# A minibinder for the strand and helix face of a peptide ABC transporter substrate-binding protein

A histidine sits in the middle of this site, on an exposed β-strand beside a helix rich in leucine and valine. The target is a peptide ABC transporter substrate-binding protein from Cyanophyceae, possibly a single domain of it. All structures here were modelled, so every effect on binding is a prediction.

Target sequence: MLQTHIEGTPAPTVSAGHSAHPEKVRHLLFGSEAALQQVIQTLHVLGYAEVNHWTKPLPTGRPGEVMRILTRHLMVE

Starting 69-residue minibinder: SRRVRRIVKIFFKLVEKLGDFEPESKEVYEEAKEELEEEGDGKKFVIYFFKNKKKNRPFYIVTIVDRED

This is the structural model for those sequences.
Amino acid sequence: MLQTHIEGTPAPTVSAGHSAHPEKVRHLLFGSEAALQQVIQTLHVLGYAEVNHWTKPLPTGRPGEVMRILTRHLMVE
Amino acid sequence: SRRVRRIVKIFFKLVEKLGDFEPESKEVYEEAKEELEEEGDGKKFVIYFFKNKKKNRPFYIVTIVDRED
Repeated sequence: MLQTHIEGTPAPTVSAGHSAHPEKVRHLLFGSEAALQQVIQTLHVLGYAEVNHWTKPLPTGRPGEVMRILTRHLMVE
Repeated sequence: SRRVRRIVKIFFKLVEKLGDFEPESKEVYEEAKEELEEEGDGKKFVIYFFKNKKKNRPFYIVTIVDRED
């Protein structure tokens, strides 16, 4: 029939019980592209986050200023 | 939660290793937290600022902690 392979049911799961509530941490960096690149590279060398987990630079509207964001989802159990 | 606070603490400790930046005081971040409250639930975020004093190109960091319940 038609639901053959279906459902990649989402992920896993546990959310059903809601006995664990995810928390979200967002780091927003504001500054010149060069400054943010330095911060992000240092965090990578120190093992905090991969460089490609940050958004691409997004202009903020101020001259020479961009923003980049890293989001981490943490399960609190 | 303590796990999230630990992660945020590690993050800012690593940023301090850049050597050219100083954190703002805790009092300043409480004011910024109130200004960002409208974006989230408002109960659970902590905001820290760092400035690059050496290059006259300030950069700063806003860290937001939300609970998604």

At the start, the binder's strand 3 paired with the target strand from K24 to F30, which carries that histidine, H27. The binder's helix 1 lay against target T42, L43, L46 and Y48. All swaps were in the binder, and each trial was compared with the parent, meaning the best design up to that point.

## Strand 3 and the supporting fold

In trial 1, the V62M+D66E mutant was predicted to bind far less avidly than the parent. Binder V62 had made backbone hydrogen bonds with target L28 and rested against F30, while binder D66 had paired with target K24 and formed a salt bridge to R26. The mutant had no reliable pose. Methionine lacks valine's strand-favoring β-branch, a possible cost, but the swaps were not separated.

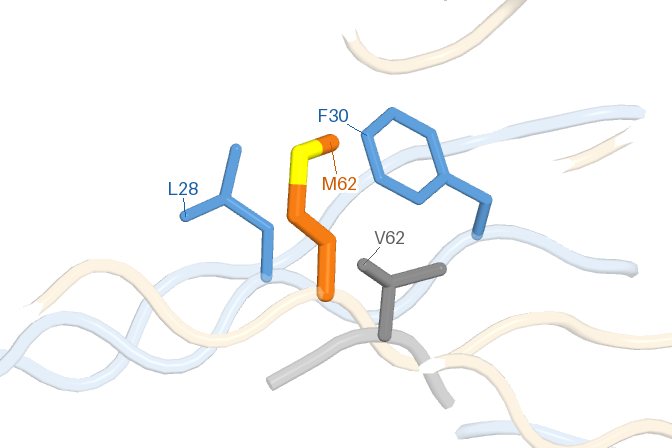
V62M near target L28 and F30, with the old side chain gray, the new one orange and target residues blue. Only one of the repeated predictions is pictured each time, with dashes for its possible hydrogen bonds; the text follows the consensus of the predictions, so the two can differ.

Trial 2 was Y60V, and predicted affinity worsened. Binder Y60 had paired with the backbone of target F30 and leaned on its ring. Valine suits a strand but offers less surface. The model could not place this variant with confidence, so the cause stayed unclear.

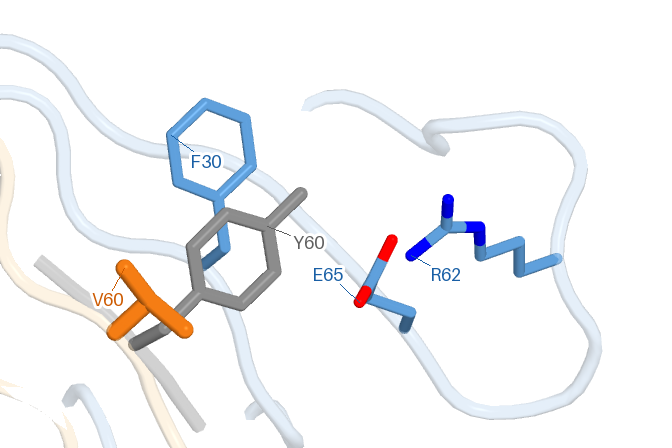
Y60V with target F30, R62 and E65.

Trial 3, V28Y+F45E, probably left the binder holding the target less tightly. Neither position, in the binder's helix 2 and strand 2 respectively, had kept a steady contact with the target, and no dependable pose emerged. Replacing a phenylalanine with a charged residue may have disturbed the binder's own fold.

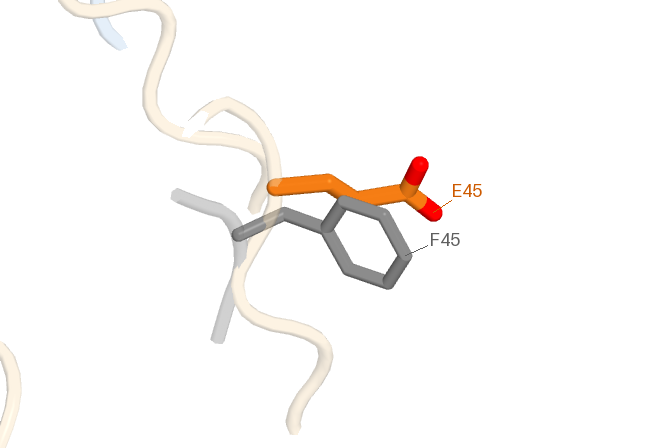
F45E, with no target residue close enough to draw.

## Helix 1 and its neighbors

Following I7M+L14V+V65I in trial 4, predicted binding was greatly reduced. Binder I7 had touched target L74, binder L14 had nestled among L43, L46 and Y48, and binder V65 had met V25. The variant's placement was uncertain. Valine is shorter than leucine and less comfortable in a helix, which makes L14V a suspect, though an unproven one.

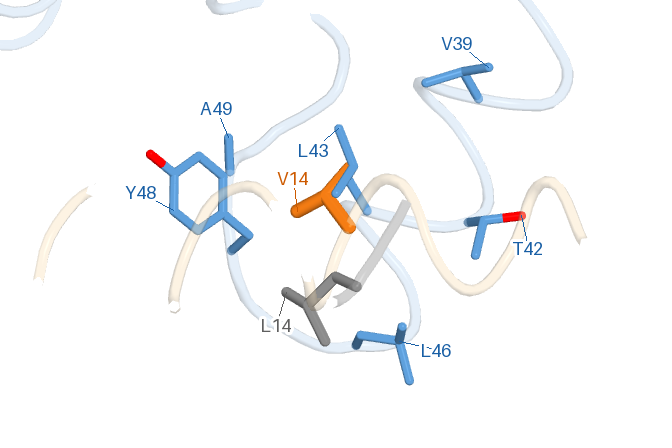
L14V laid onto the earlier design's pose, near target L43, L46 and Y48.

With L14M+V15I in place in trial 5, the model had the target engaged better than by the parent. Binder M14 kept target L43 and reached V39 and T42 instead of L46 and Y48. Position 15 had no steady contact before or after. Elsewhere, binder I7 gained target V25 and binder L18 lost T42. A long, flexible, nonpolar side chain plausibly suits this greasy helix face, but neither swap was tested alone. Both were carried forward.

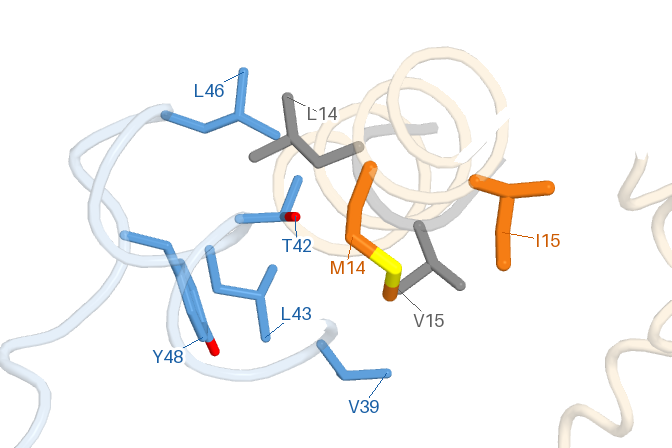
L14M+V15I with target V39, T42, L43, L46 and Y48.

Trial 6, F11Y+R57L+Y60N, was a heavy loser for predicted binding. Binder F11 had sat among target H27, L43 and Y48, binder R57 had hydrogen-bonded to Q38, and binder Y60 had lain on F30. No trustworthy complex was obtained. The swaps put polar groups at hydrophobic contacts and removed a hydrogen-bonding side chain, and any of these could have hurt.

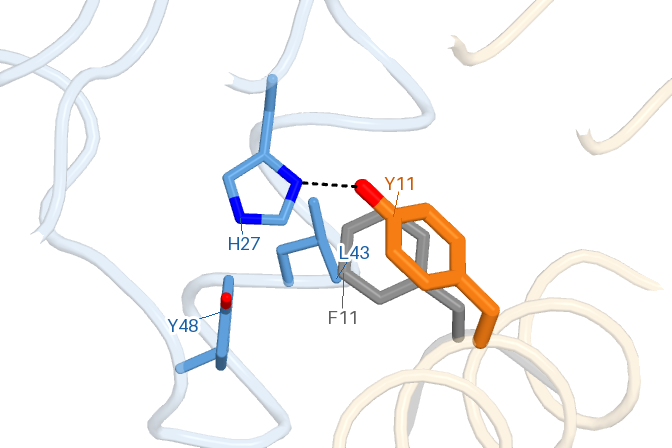
F11Y with target H27, L43 and Y48.

In trial 7, the F11Q+R57K+E68L mutant was expected to bind much less avidly than the parent. It altered the same binder residues at 11 and 57, along with E68, which had rested on target P22. Its pose was unresolved. Glutamine is probably a poor substitute for a ring against target L43 and Y48, although the other swaps may have contributed.

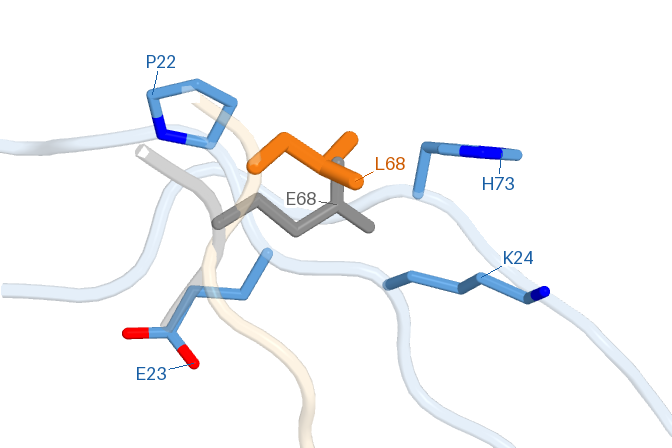
E68L with target P22, E23, K24 and H73.

## Along the paired strands

Trial 8 repeated Y60V, now in the parent carrying M14 and I15. Computed affinity worsened. Binder V60 kept both the backbone pairing and the side-chain contact with target F30, so the contacts did not explain the drop.

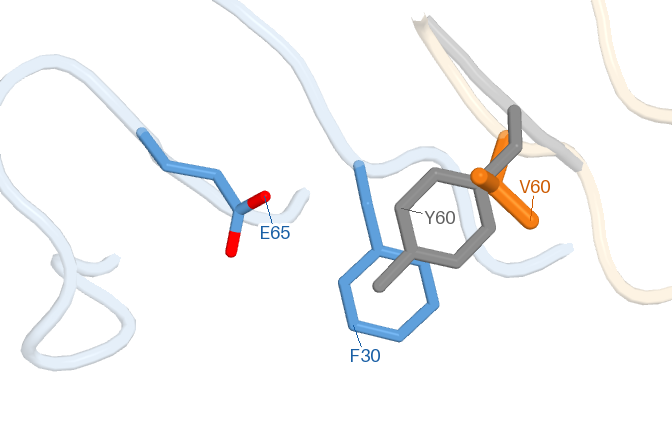
Y60V with target F30 and E65.

Trial 9, V28Y+K55N+D66E, probably left the binder gripping the target more tightly. Binder positions 28 and 55 had no steady target contact in either form. E66 kept aspartate's backbone pairing with target K24 and its salt bridge to R26, and added packing and a salt bridge with the K24 side chain. Glutamate's extra methylene may have let it reach both positive charges.

Binder S1, V4 and I7 also picked up target V76, E23 and L74 respectively, while binder I7 lost V25, I10 lost Y48 and M14 lost V39. Credit could not be assigned to one swap, and all three entered the parent. V28Y and D66E had each appeared in a losing combination, which shows how little a grouped result says about its members.

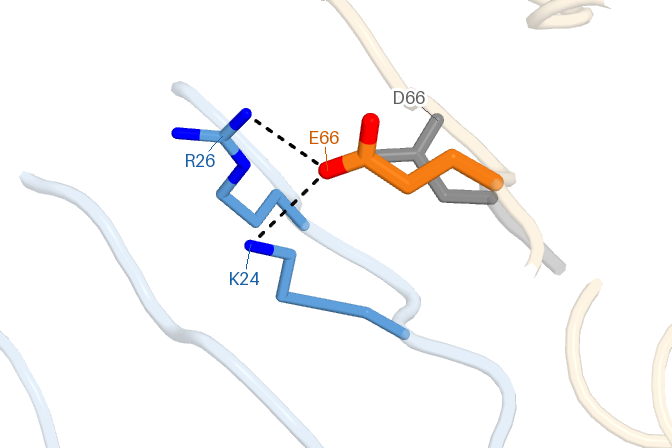
D66E with target K24 and R26.

Following T63A in trial 10, modelled binding was sharply reduced. Binder T63 had hydrogen-bonded to target H27 and packed against it, whereas alanine only grazed R26 and H27. Binder S1 lost target V76, and new contacts from binder F11 to L29 and W54 and from binder I15 to V39 did not compensate. Threonine offers both a hydroxyl for the histidine and a β-branch for the strand, and this lone swap suggested that one or both mattered greatly.

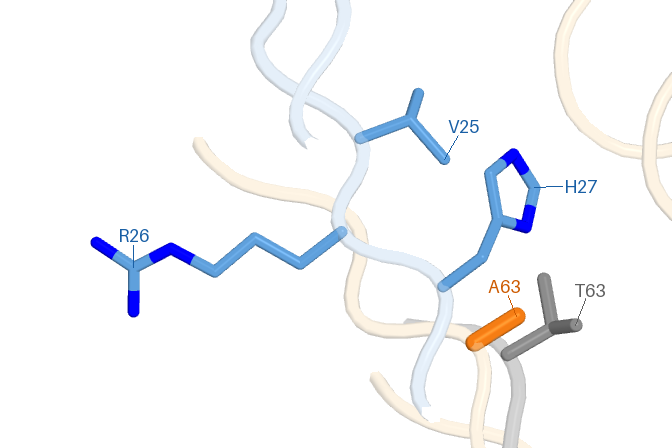
T63A with target V25, R26 and H27.

## Around the aromatic residues

With F59R in place in trial 11, the target was predicted to be engaged far worse than by the parent. Binder F59 had covered target L36 and V39, and the arginine variant found no convincing pose. A charged group is probably costly to bury against these aliphatic side chains.

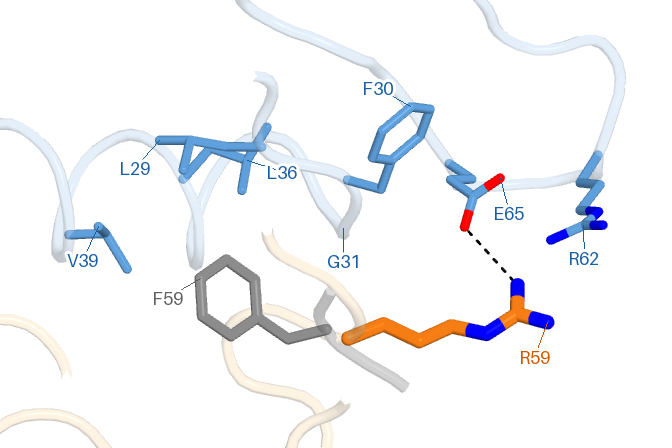
F59R with target L29, F30, L36 and V39.

Trial 12, F11Q+I15T, was a major loser for computed binding. Binder Q11 merely brushed target H27, giving up the ring's packing there and on L43 and Y48. Binder T15 lost the contact with L43 that I15 made in this parent. The pose shifted: binder R6 met target E23 and V76 and binder I10 met V25, while S1, V4 and I7 of the binder lost contacts. Together, the polar swaps seemed to loosen helix 1 from its hydrophobic seat.

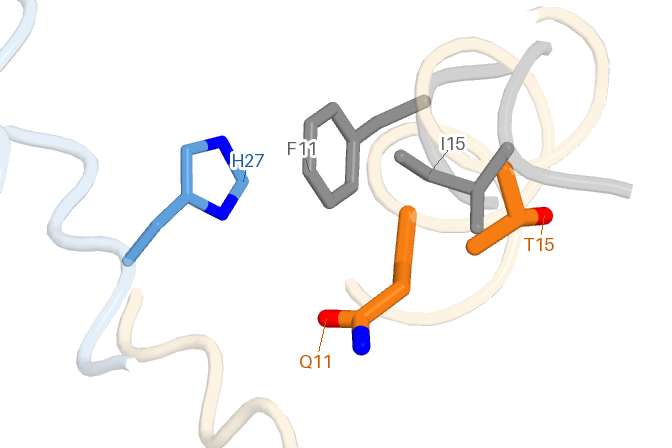
F11Q+I15T near target H27, with the old binder laid onto the new pose.

In trial 13, the Y60V mutant of the current parent was predicted to bind far more avidly than that parent. Binder V60 paired with and packed against target F30, just as tyrosine had. Binder K17 gained target L46, while binder I15 lost L43 and binder E66 lost its salt bridge to R26. These changes did not readily explain so large a gain. The same swap had lost twice before V28Y+K55N+D66E arrived, so its value apparently depended on the background. It was carried forward.

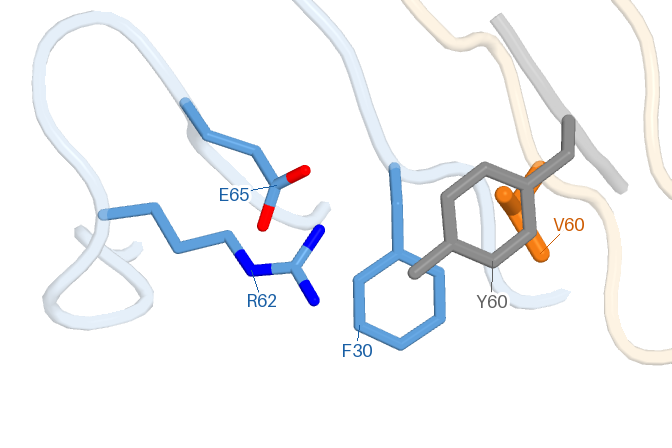
Y60V with target F30, R62 and E65.

## Strand ends and loops

Trial 14 was R67L+E68D, and expected affinity worsened. Binder R67 had hydrogen-bonded to target H21 and lain against it, but leucine touched E23 instead. D68 preserved glutamate's backbone pairing with target P22, packing on P22 and K24, and hydrogen bond to H73. Binder V8 gained target V25 and binder K17 lost L46. The missing H21 bond was a plausible cause, though it was not isolated.

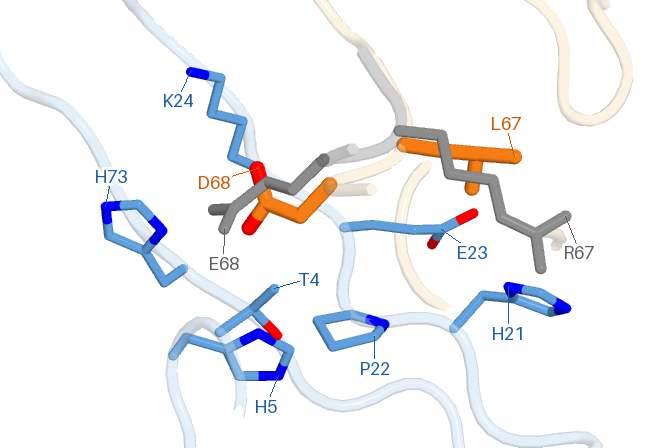
R67L+E68D with target H21, P22, E23, K24 and H73.

Trial 15, V60F+E68W, probably left the binder attached much less tightly. Binder F60 retained valine's contacts with target F30. W68 lay on target H21 and P22 but lost the backbone pairing, the K24 contact and the H73 hydrogen bond. Either the bulky tryptophan or the return of a ring at 60 could have been responsible.

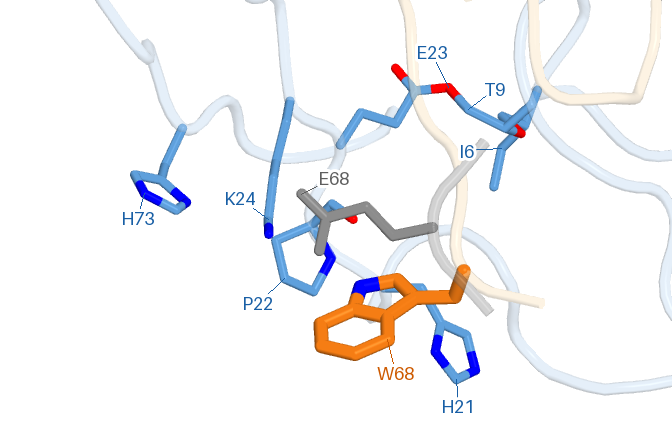
E68W with target H21, P22, K24 and H73.

Following E39W in trial 16, predicted binding was reduced. This binder loop position had no steady target contact as either residue, and the only contact lost was binder K17 with target L46. The effect was presumably indirect.

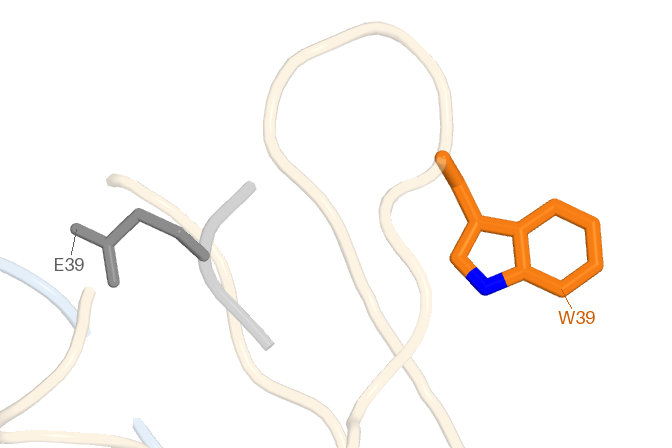
E39W, with the old binder laid onto the new pose and no target residue close enough to draw.

With L18A+F59W+I64V in place in trial 17, the modelled target was engaged far worse than by the parent. Binder L18 had touched target V39 and T42, and binder F59 had fitted against L29, L36 and V39. Binder I64 had paired with and rested on target R26. The model settled on no clear pose. Trimming the aliphatic side chains may have left gaps, or tryptophan may have been too large.

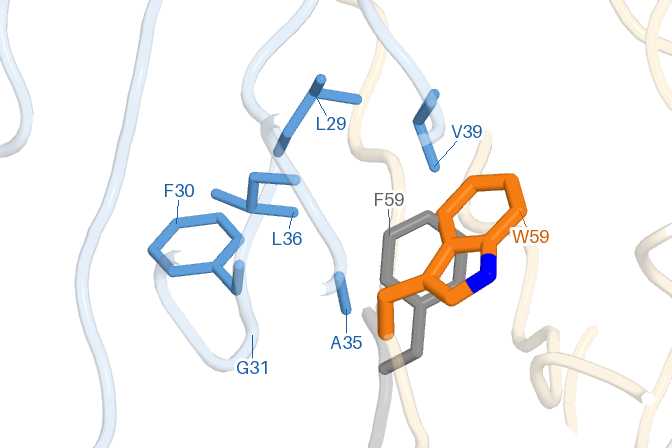
F59W with target L29, A35, L36 and V39.

Trial 18, E68K, was about neutral for predicted binding, and the parent was kept. Binder K68 touched target P22 and E23 and made a backbone hydrogen bond to E23, replacing glutamate's bonds to P22 and H73 and its contact with K24. Binder V4 gained target L74. Position 68 apparently tolerated either charge on a flexible side chain.

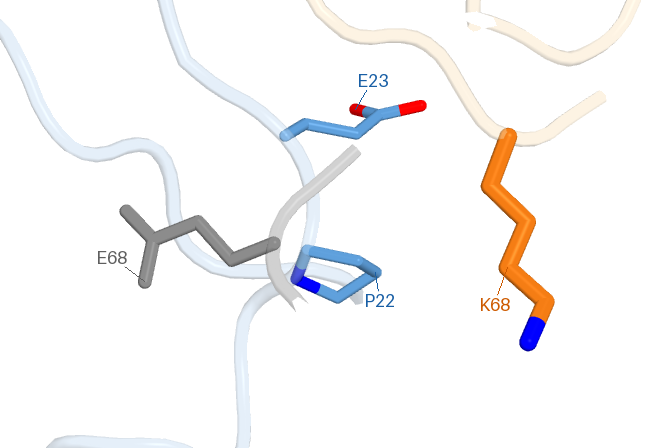
E68K near target P22 and E23, with the old binder laid onto the new pose.

## The whole interface

The best design came from trial 13 and carried L14M+V15I+V28Y+K55N+Y60V+D66E. It was predicted to bind far better than the starting design, with a confidently modelled interface.

Final sequence: SRRVRRIVKIFFKMIEKLGDFEPESKEYYEEAKEELEEEGDGKKFVIYFFKNKKNNRPFVIVTIVERED

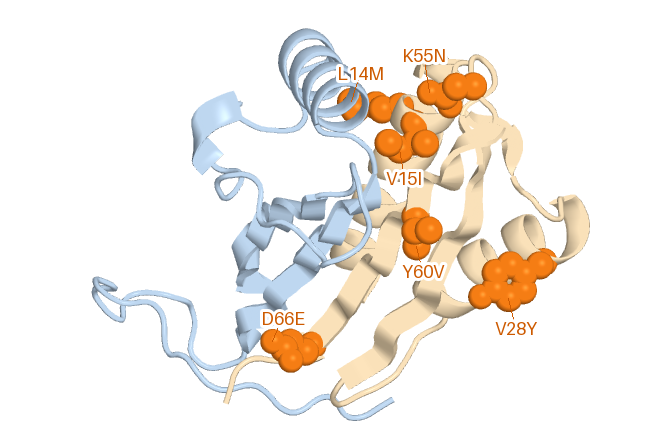
The final complex, with the target pale blue, the binder pale orange and the side chains that differ from the start as orange spheres.

## What the predictions favor

The predictions favor a binder strand whose residues 60, 62, 64, 66 and 68 pair with the backbone of target F30, L28, R26, K24 and P22. The clearest side-chain preferences, each from a lone swap, were threonine over alanine at binder 63, facing target H27, and phenylalanine over arginine at binder 59, facing L29, L36 and V39.

Grouped swaps gave weaker support to phenylalanine at binder 11 and methionine at 14, both against target L43 and Y48, and to leucine at 18 against V39 and T42. The same holds for valine at binder 62 by target F30, glutamate at 66 by K24 and arginine at 67 by H21. Valine at binder 60 was favored only in the later background, and 68 accepted glutamate or lysine.

The predictions argue against polar or charged residues on the hydrophobic face and against stripping the side chain that meets target H27. Designs that added tryptophan also fared worse, even away from the interface. A swap that loses in one parent may still deserve a retest in another.